Substitutions in a minibinder against SdhE

The target was the FAD assembly factor SdhE from Stenotrophomonas.

Target sequence: MDEATELKRIRWRSRRGMRELDRLFDRYLDHAWATAPTAERAVFLRMLDCEDDKLWRWSMGYEECPDVELVALLRKIAAMPA

Starting binder sequence: GIDVFDIMQAEYDRVTEEGATRKERRALRRLLRYLPPDDPSAASAIRAARRLLREEGRRSPLVRRSLRRILRALRRLERAQ

Modelled complex:
Amino acid sequence: MDEATELKRIRWRSRRGMRELDRLFDRYLDHAWATAPTAERAVFLRMLDCEDDKLWRWSMGYEECPDVELVALLRKIAAMPA
Amino acid sequence: GIDVFDIMQAEYDRVTEEGATRKERRALRRLLRYLPPDDPSAASAIRAARRLLREEGRRSPLVRRSLRRILRALRRLERAQ
Repeated sequence: MDEATELKRIRWRSRRGMRELDRLFDRYLDHAWATAPTAERAVFLRMLDCEDDKLWRWSMGYEECPDVELVALLRKIAAMPA
Repeated sequence: GIDVFDIMQAEYDRVTEEGATRKERRALRRLLRYLPPDDPSAASAIRAARRLLREEGRRSPLVRRSLRRILRALRRLERAQ
């Protein structure tokens, strides 16, 4: 599968039905994915496997995430332009 | 060119503008569950959409209409390839 098709698959996988999460994932895919290191892309894919409620609570600071790599990535995405 | 993910994304975007509920949008996203990761062809997407239509189509007229629209577009893609 070529890179353009894989990005389309990942963007579809990132659709959660929750506008806030959909926007969060679009920030990363729009601004970072194309130049991201393989290790960071792997963290993002792992983030997509998390439950929506957990991702939202972690992004809002309502619950501490035990995965330091996910926390770092969430902070990075929060600093990206809309 | 246009592939199966373009078709699914366009319909997701269309129903979002139409006012689909969070539950209805999540139902459409389940297409990925039935799409083989190593064979995202028009044919495999048609099978996935038919399966999801059987499972979800009775629950929401919007989801049923959307899956039928996706099926129509996927069949056009398959004929063009």

All structures and effects on binding described here came from computation, not from experiment.

The first mutant, p.Asp3Glu/p.Arg26Val, ranked worse than the starting design. Binder Asp3, in the N-terminal loop, had formed a salt bridge with target Lys8, which the longer glutamate did not keep. On the binder's second helix, Arg26 had lain against target Arg16, whereas the short valine only grazed Arg16 and Gly17. Despite new contacts elsewhere, including a salt bridge from binder Arg22 to target Asp52, the starting design remained the baseline.

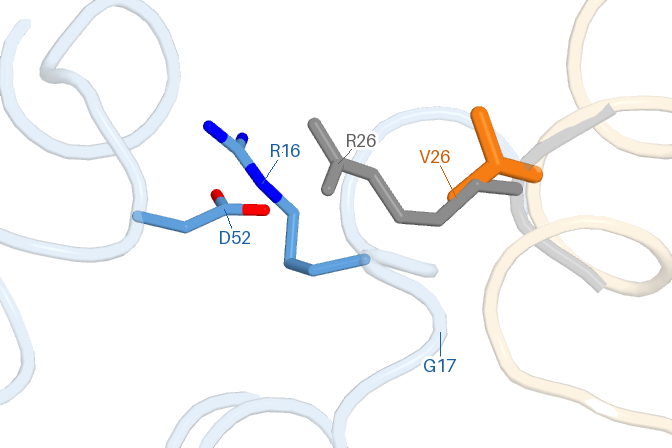
The p.Arg26Val substitution near target Arg16, Gly17 and Asp52, with the old side chain in gray, the new one in orange and target residues in blue. Dashes in these pictures mark polar contacts in a single prediction; a bond that most other predictions lack is treated as absent in the text.

Computed binding went down with p.Phe5Leu/p.Leu32Met, and no reliable complex was predicted. Phe5, on the binder's first helix, had rested against target Thr5, Lys8 and Arg9, and loop residue Leu32 against target Trp12 and Arg13. Leucine may have covered the long lysine and arginine side chains less well than a flat ring, but the methionine could also have been responsible. Neither was kept.

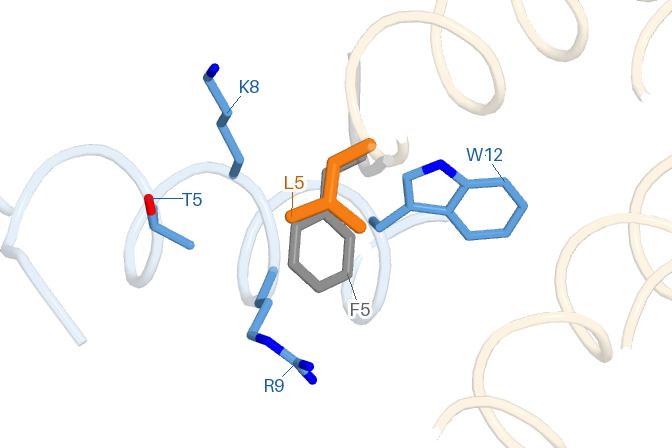
The p.Phe5Leu substitution with target Thr5, Lys8, Arg9 and Trp12.

With p.Glu78Arg, predicted affinity stayed about the same. This position on the binder's fourth helix had no stable contact with the target as either residue, which probably explained why a charge reversal mattered so little. The baseline was unchanged.

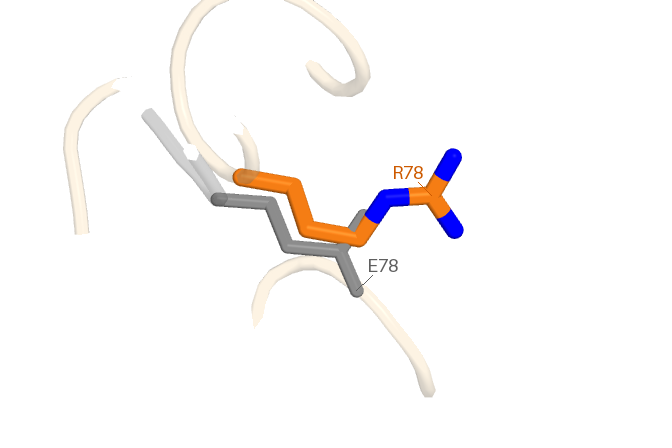
The p.Glu78Arg substitution, with no target residue close enough to be drawn.

The p.Gln9Asn substitution was expected to enhance affinity. On the binder's first helix, Gln9 had leaned on target Arg15. Asparagine, one methylene shorter, instead hydrogen-bonded to the backbone of target Lys8 and packed against Arg11 and Trp12. Target Arg15 gained a salt bridge with binder Asp13, and binder Tyr12 and Arg25 settled against target Asp22 and Arg19, respectively. The shorter amide seemed to fit the target helix more closely, and this mutant became the baseline.

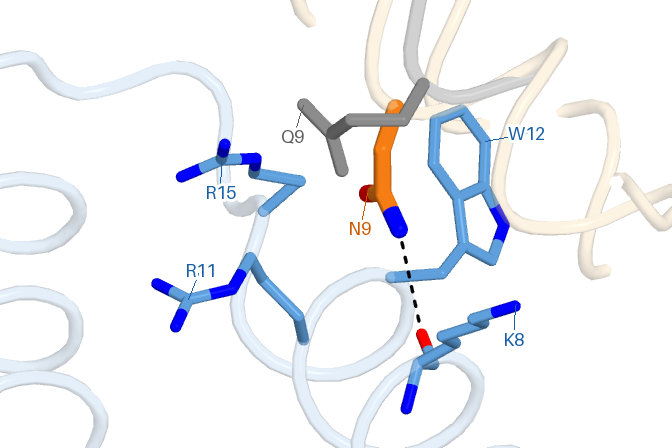
The p.Gln9Asn substitution with target Lys8, Arg11, Trp12 and Arg15.

Next came p.Pro40Lys, which ranked worse. Binder Pro40, in a loop, had no lasting target contact in the baseline. Lysine merely brushed target Met1 and Thr5, while binder Asn9 lost its packing against target Arg11. Removing proline may have loosened the loop, and a positive charge may have been unwelcome near so basic a surface. Proline stayed.

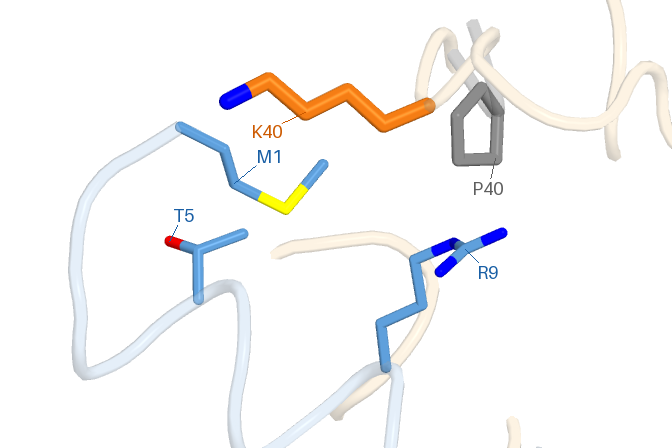
The p.Pro40Lys substitution with target Met1, Thr5 and Arg9.

Predicted affinity was far lower for p.Asp6Glu/p.Arg25Glu. At binder position 6, on the first helix, glutamate preserved the salt bridge to target Lys8 but lost the packing against it. Arg25, on the second helix, had hydrogen-bonded to the backbone of target Gly17 and packed against Gly17 and Arg19; glutamate hardly reached Gly17. Packing from binder Tyr12 to target Asp22 and from binder Arg22 to target Met18 also disappeared. An acid might have seemed a better neighbor for target Arg19, but it cannot donate a hydrogen bond to a backbone carbonyl as arginine can. That was a plausible cost, though not an isolated one, and the pair was discarded.

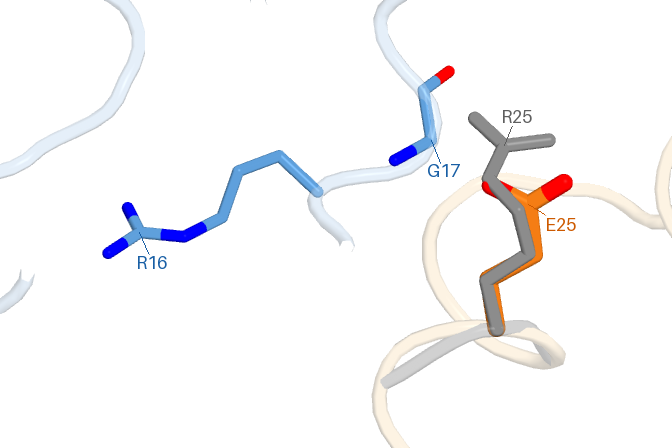
The p.Arg25Glu substitution with target Arg16 and Gly17, the old binder laid onto the new pose.

The single substitution p.Tyr12Leu sent computed binding sharply down and left no dependable pose. From the binder's first helix, Tyr12 had packed against target Trp12, Arg15 and Asp22 while hydrogen-bonding to Asp22 and the Gly17 backbone. Leucine has neither the broad ring nor the hydroxyl, so the site appeared to need tyrosine's combination of packing and polar bonding. The baseline stood.

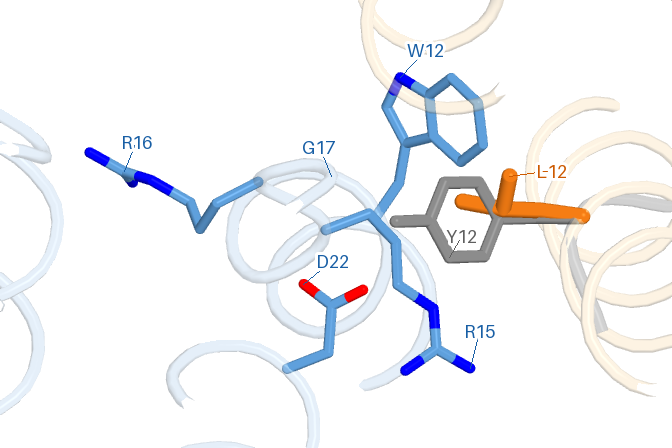
The p.Tyr12Leu substitution laid onto the earlier design's pose, with target Trp12, Arg15, Arg16, Gly17 and Asp22.

The mutant p.Met8Phe/p.Tyr12Lys ranked far worse, again without a trustworthy complex. Met8, on the binder's first helix, had touched target Trp12. Lysine at binder position 12 could in principle have paired with target Asp22, but it lacked the ring and would have brought positive charge close to target Arg15. Since replacing Tyr12 alone had already been so costly, the result said little about Phe8. Both substitutions were set aside.

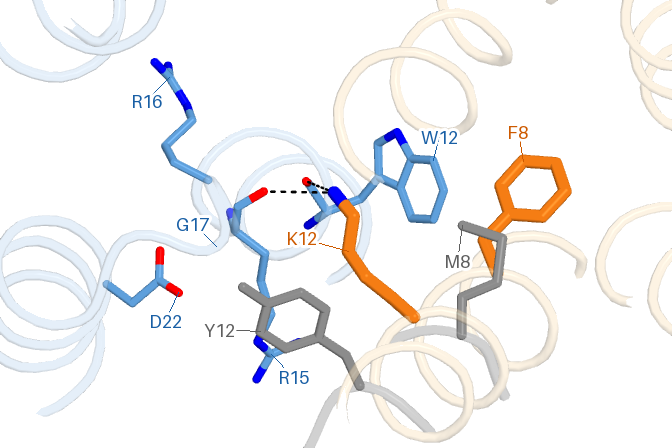
The p.Met8Phe/p.Tyr12Lys substitutions with target Trp12, Arg15, Arg16, Gly17 and Asp22.

Computed binding went up with p.Asp3Asn/p.Arg22Phe. Binder Asn3 gave up the salt bridge to target Lys8 and only skimmed Thr5 and Lys8, showing that this bridge was dispensable here. On the second helix, Arg22 had packed against target Met18, and phenylalanine covered both Gly17 and Met18. A neutral ring plausibly suited the exposed glycine backbone and greasy methionine better than another positive charge among the target's arginines. Neither substitution was tested alone, and both entered the baseline.

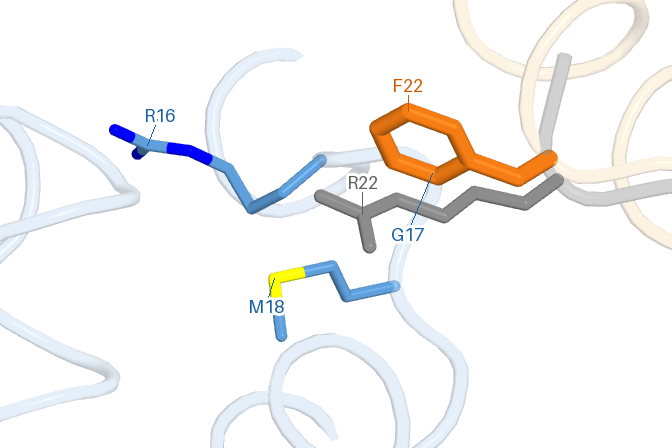
The p.Arg22Phe substitution with target Arg16, Gly17 and Met18.

The pair p.Thr16Leu/p.Arg29Asp was expected to reduce affinity greatly and yielded no credible pose. Thr16, on the binder's first helix, had contacted target Arg19. Arg29, on the second, had hydrogen-bonded to the backbone of target Arg15 and lain along Arg15 and Arg16, despite the nearby like charge. Aspartate offered a complementary charge but neither the reach nor the hydrogen-bond donor, and the bulkier leucine may have added a cost of its own. The mutant was dropped.

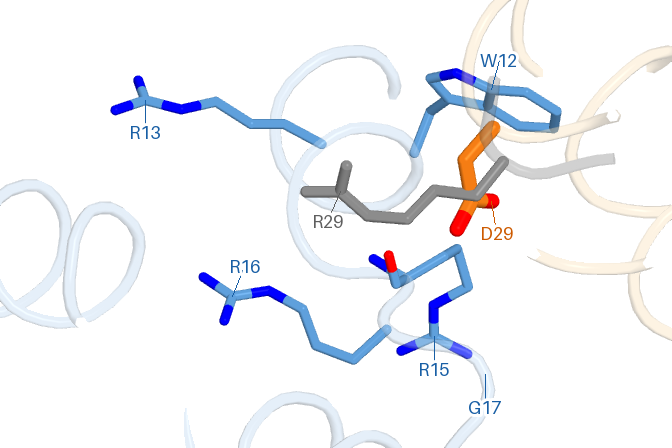
The p.Arg29Asp substitution with target Trp12, Arg13, Arg15, Arg16 and Gly17.

For p.Phe5Arg/p.Phe22Gln, predicted affinity was much lower, and the binder could not be placed with certainty. The mutant removed the binder's rings from the patch formed by target Lys8, Arg9 and Trp12 and from the one formed by Gly17 and Met18. Arginine would have faced like charges, and glutamine offered less nonpolar surface. Either could have mattered, and both phenylalanines stayed in the baseline.

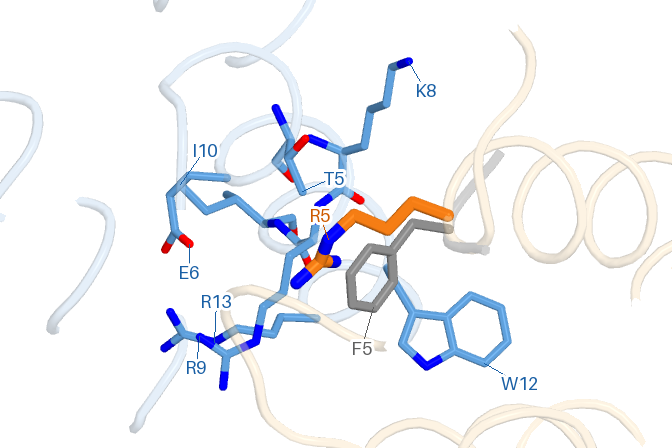
The p.Phe5Arg substitution laid onto the earlier design's pose, with target residues including Thr5, Lys8, Arg9 and Trp12.

On its own, p.Phe5Tyr ranked about level with the baseline. Tyrosine kept the packing against target Lys8, Arg9 and Trp12 and extended it to Thr5. Binder Asn3 also gained a hydrogen bond to target Thr5, and binder Leu32 a contact with target Arg13, without a clear benefit. The ring seemed to matter more than the hydroxyl, and the mutant was not adopted.

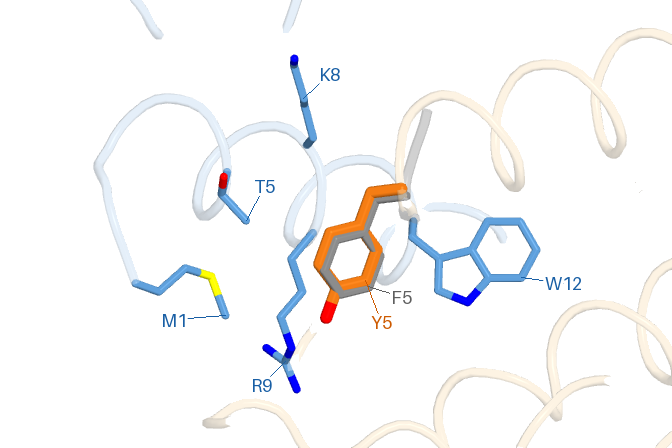
The p.Phe5Tyr substitution with target Met1, Thr5, Lys8, Arg9 and Trp12.

Predicted affinity was higher for p.Phe5Tyr/p.Met8Phe/p.Leu35Pro/p.Leu62Arg. Binder Tyr5 made the same contacts as phenylalanine had, and Phe8 took over methionine's packing against target Trp12. Arg62, on the fourth helix, was as uninvolved as the leucine it replaced. In the loop after the second helix, Leu35 had made no stable target contact, and Pro35 only grazed target Arg9. Its neighbors did more: binder Tyr34 hydrogen-bonded to the backbone of target Leu48, while binder Pro36 packed against target Trp12 and used its backbone to hydrogen-bond to target Arg9. Proline may have shaped the loop favorably, and Phe8 may have suited the tryptophan, but no substitution could be credited individually. All four were carried into the baseline.

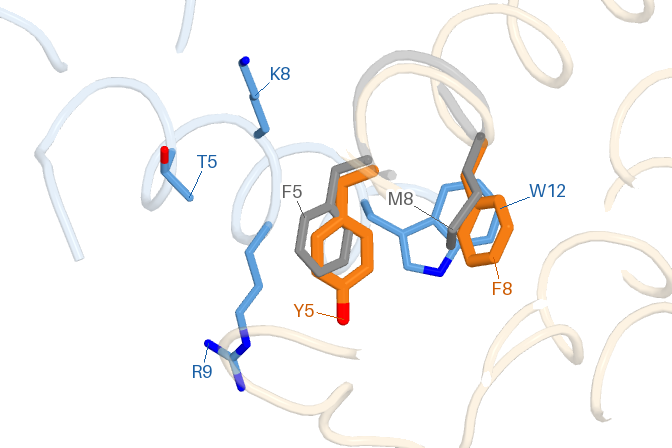
The p.Phe5Tyr/p.Met8Phe substitutions with target Thr5, Lys8, Arg9 and Trp12.

Computed binding was essentially unchanged by p.Ile2Met. Near the binder's N terminus, Ile2 had made only glancing contact with target Lys8, and methionine made none that persisted. The hydrogen bond from binder Tyr34 to target Leu48 also vanished, suggesting that it contributed little. Isoleucine was retained.

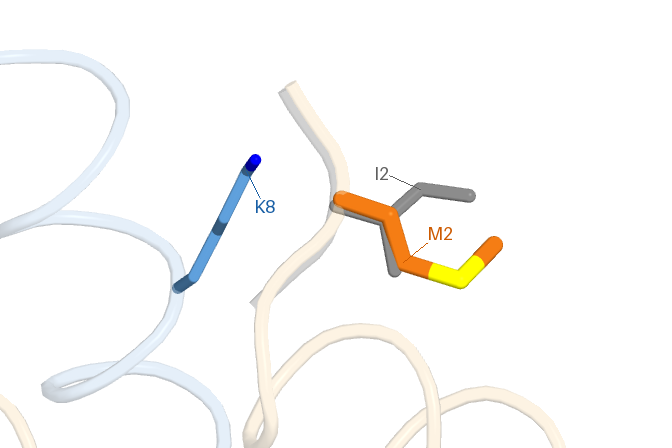
The p.Ile2Met substitution with target Lys8.

The mutant p.Phe8Tyr/p.Arg26Gln/p.Arg29Asn/p.Leu31Val ranked far worse. Binder Tyr8 still packed against target Trp12, and Asn29 preserved the packing and backbone hydrogen bond with target Arg15. The visible losses lay elsewhere on the second helix. In the baseline, binder Arg26 had hydrogen-bonded to the backbone of target Arg16 and formed a salt bridge with target Asp52; neutral glutamine did neither. The smaller Val31 scarcely reached target Trp12, against which Leu31 had packed. These losses were the likeliest causes, though they could not be separated, and nothing was kept.

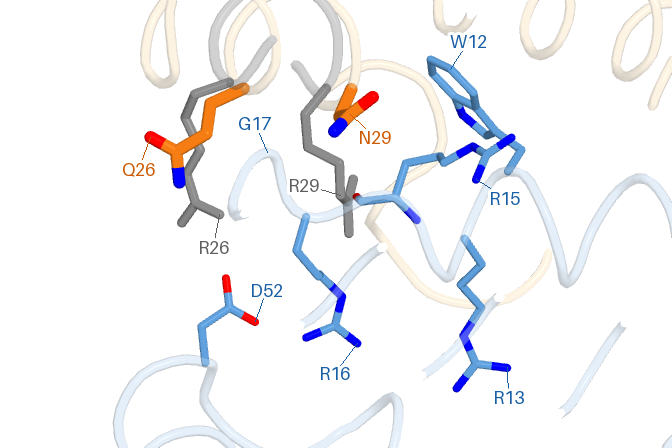
The p.Arg26Gln/p.Arg29Asn substitutions with target Trp12, Arg13, Arg15, Arg16, Gly17 and Asp52.

With p.Asn9Tyr, computed binding went down steeply and no convincing complex emerged. Binder Asn9 had sat against target Arg11 and Trp12 while hydrogen-bonding to the Lys8 backbone. Tyrosine was probably too large for that space, consistent with asparagine having outranked the longer glutamine. Asn9 stayed.

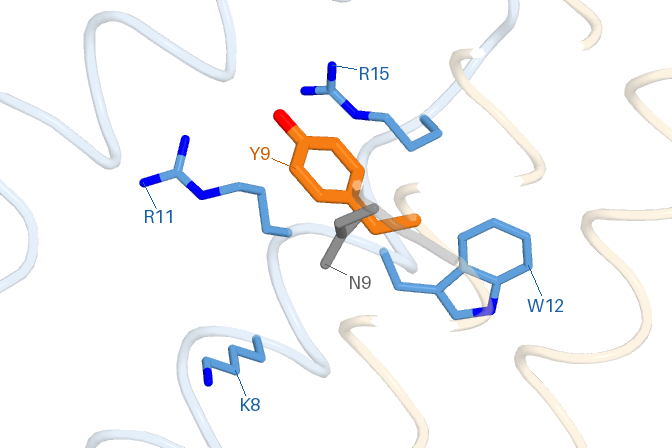
The p.Asn9Tyr substitution with target Lys8, Arg11, Trp12 and Arg15.

The best design overall carried p.Asp3Asn/p.Phe5Tyr/p.Met8Phe/p.Gln9Asn/p.Arg22Phe/p.Leu35Pro/p.Leu62Arg. It ranked far better than the starting design, and its interface was predicted with confidence.

Final binder sequence: GINVYDIFNAEYDRVTEEGATFKERRALRRLLRYPPPDDPSAASAIRAARRLLREEGRRSPRVRRSLRRILRALRRLERAQ

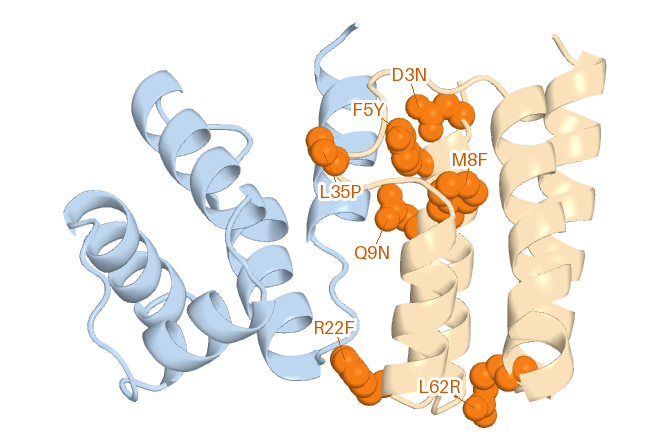
The whole final complex, with the target in pale blue, the binder in pale orange and side chains that differ from the start as orange spheres.

The predictions favored a binder that surrounded target Trp12 and gripped the loop from Arg15 to Met18. The clearest needs, each tested by single substitution, were tyrosine at binder position 12, packing on target Trp12 and Arg15 while bonding to Gly17 and Asp22, and a small amide at position 9, reaching the target Lys8 backbone. Mostly from combined substitutions, they also favored an aromatic ring at binder position 5 against target Lys8 and Arg9, phenylalanine at 22 over target Gly17 and Met18, and ample nonpolar side chains at 8 and 31 beside target Trp12. Binder arginines at 25, 26 and 29 supplied hydrogen bonds to the target loop's backbone, with Arg26 also pairing with target Asp52, and the proline-rich binder loop lay along target Arg9, Trp12 and Arg13.

The changes to avoid were removing the binder's interface rings, enlarging position 9, shortening Arg26 and placing lysine at 40. Although the target surface was rich in positive charge, and binder Asp6, Asp13 and Asp38 formed salt bridges with it, mutants that swapped Arg25 or Arg29 for an acid ranked far worse. On this target, close packing and backbone hydrogen bonds appeared to be better guides to predicted affinity than charge alone.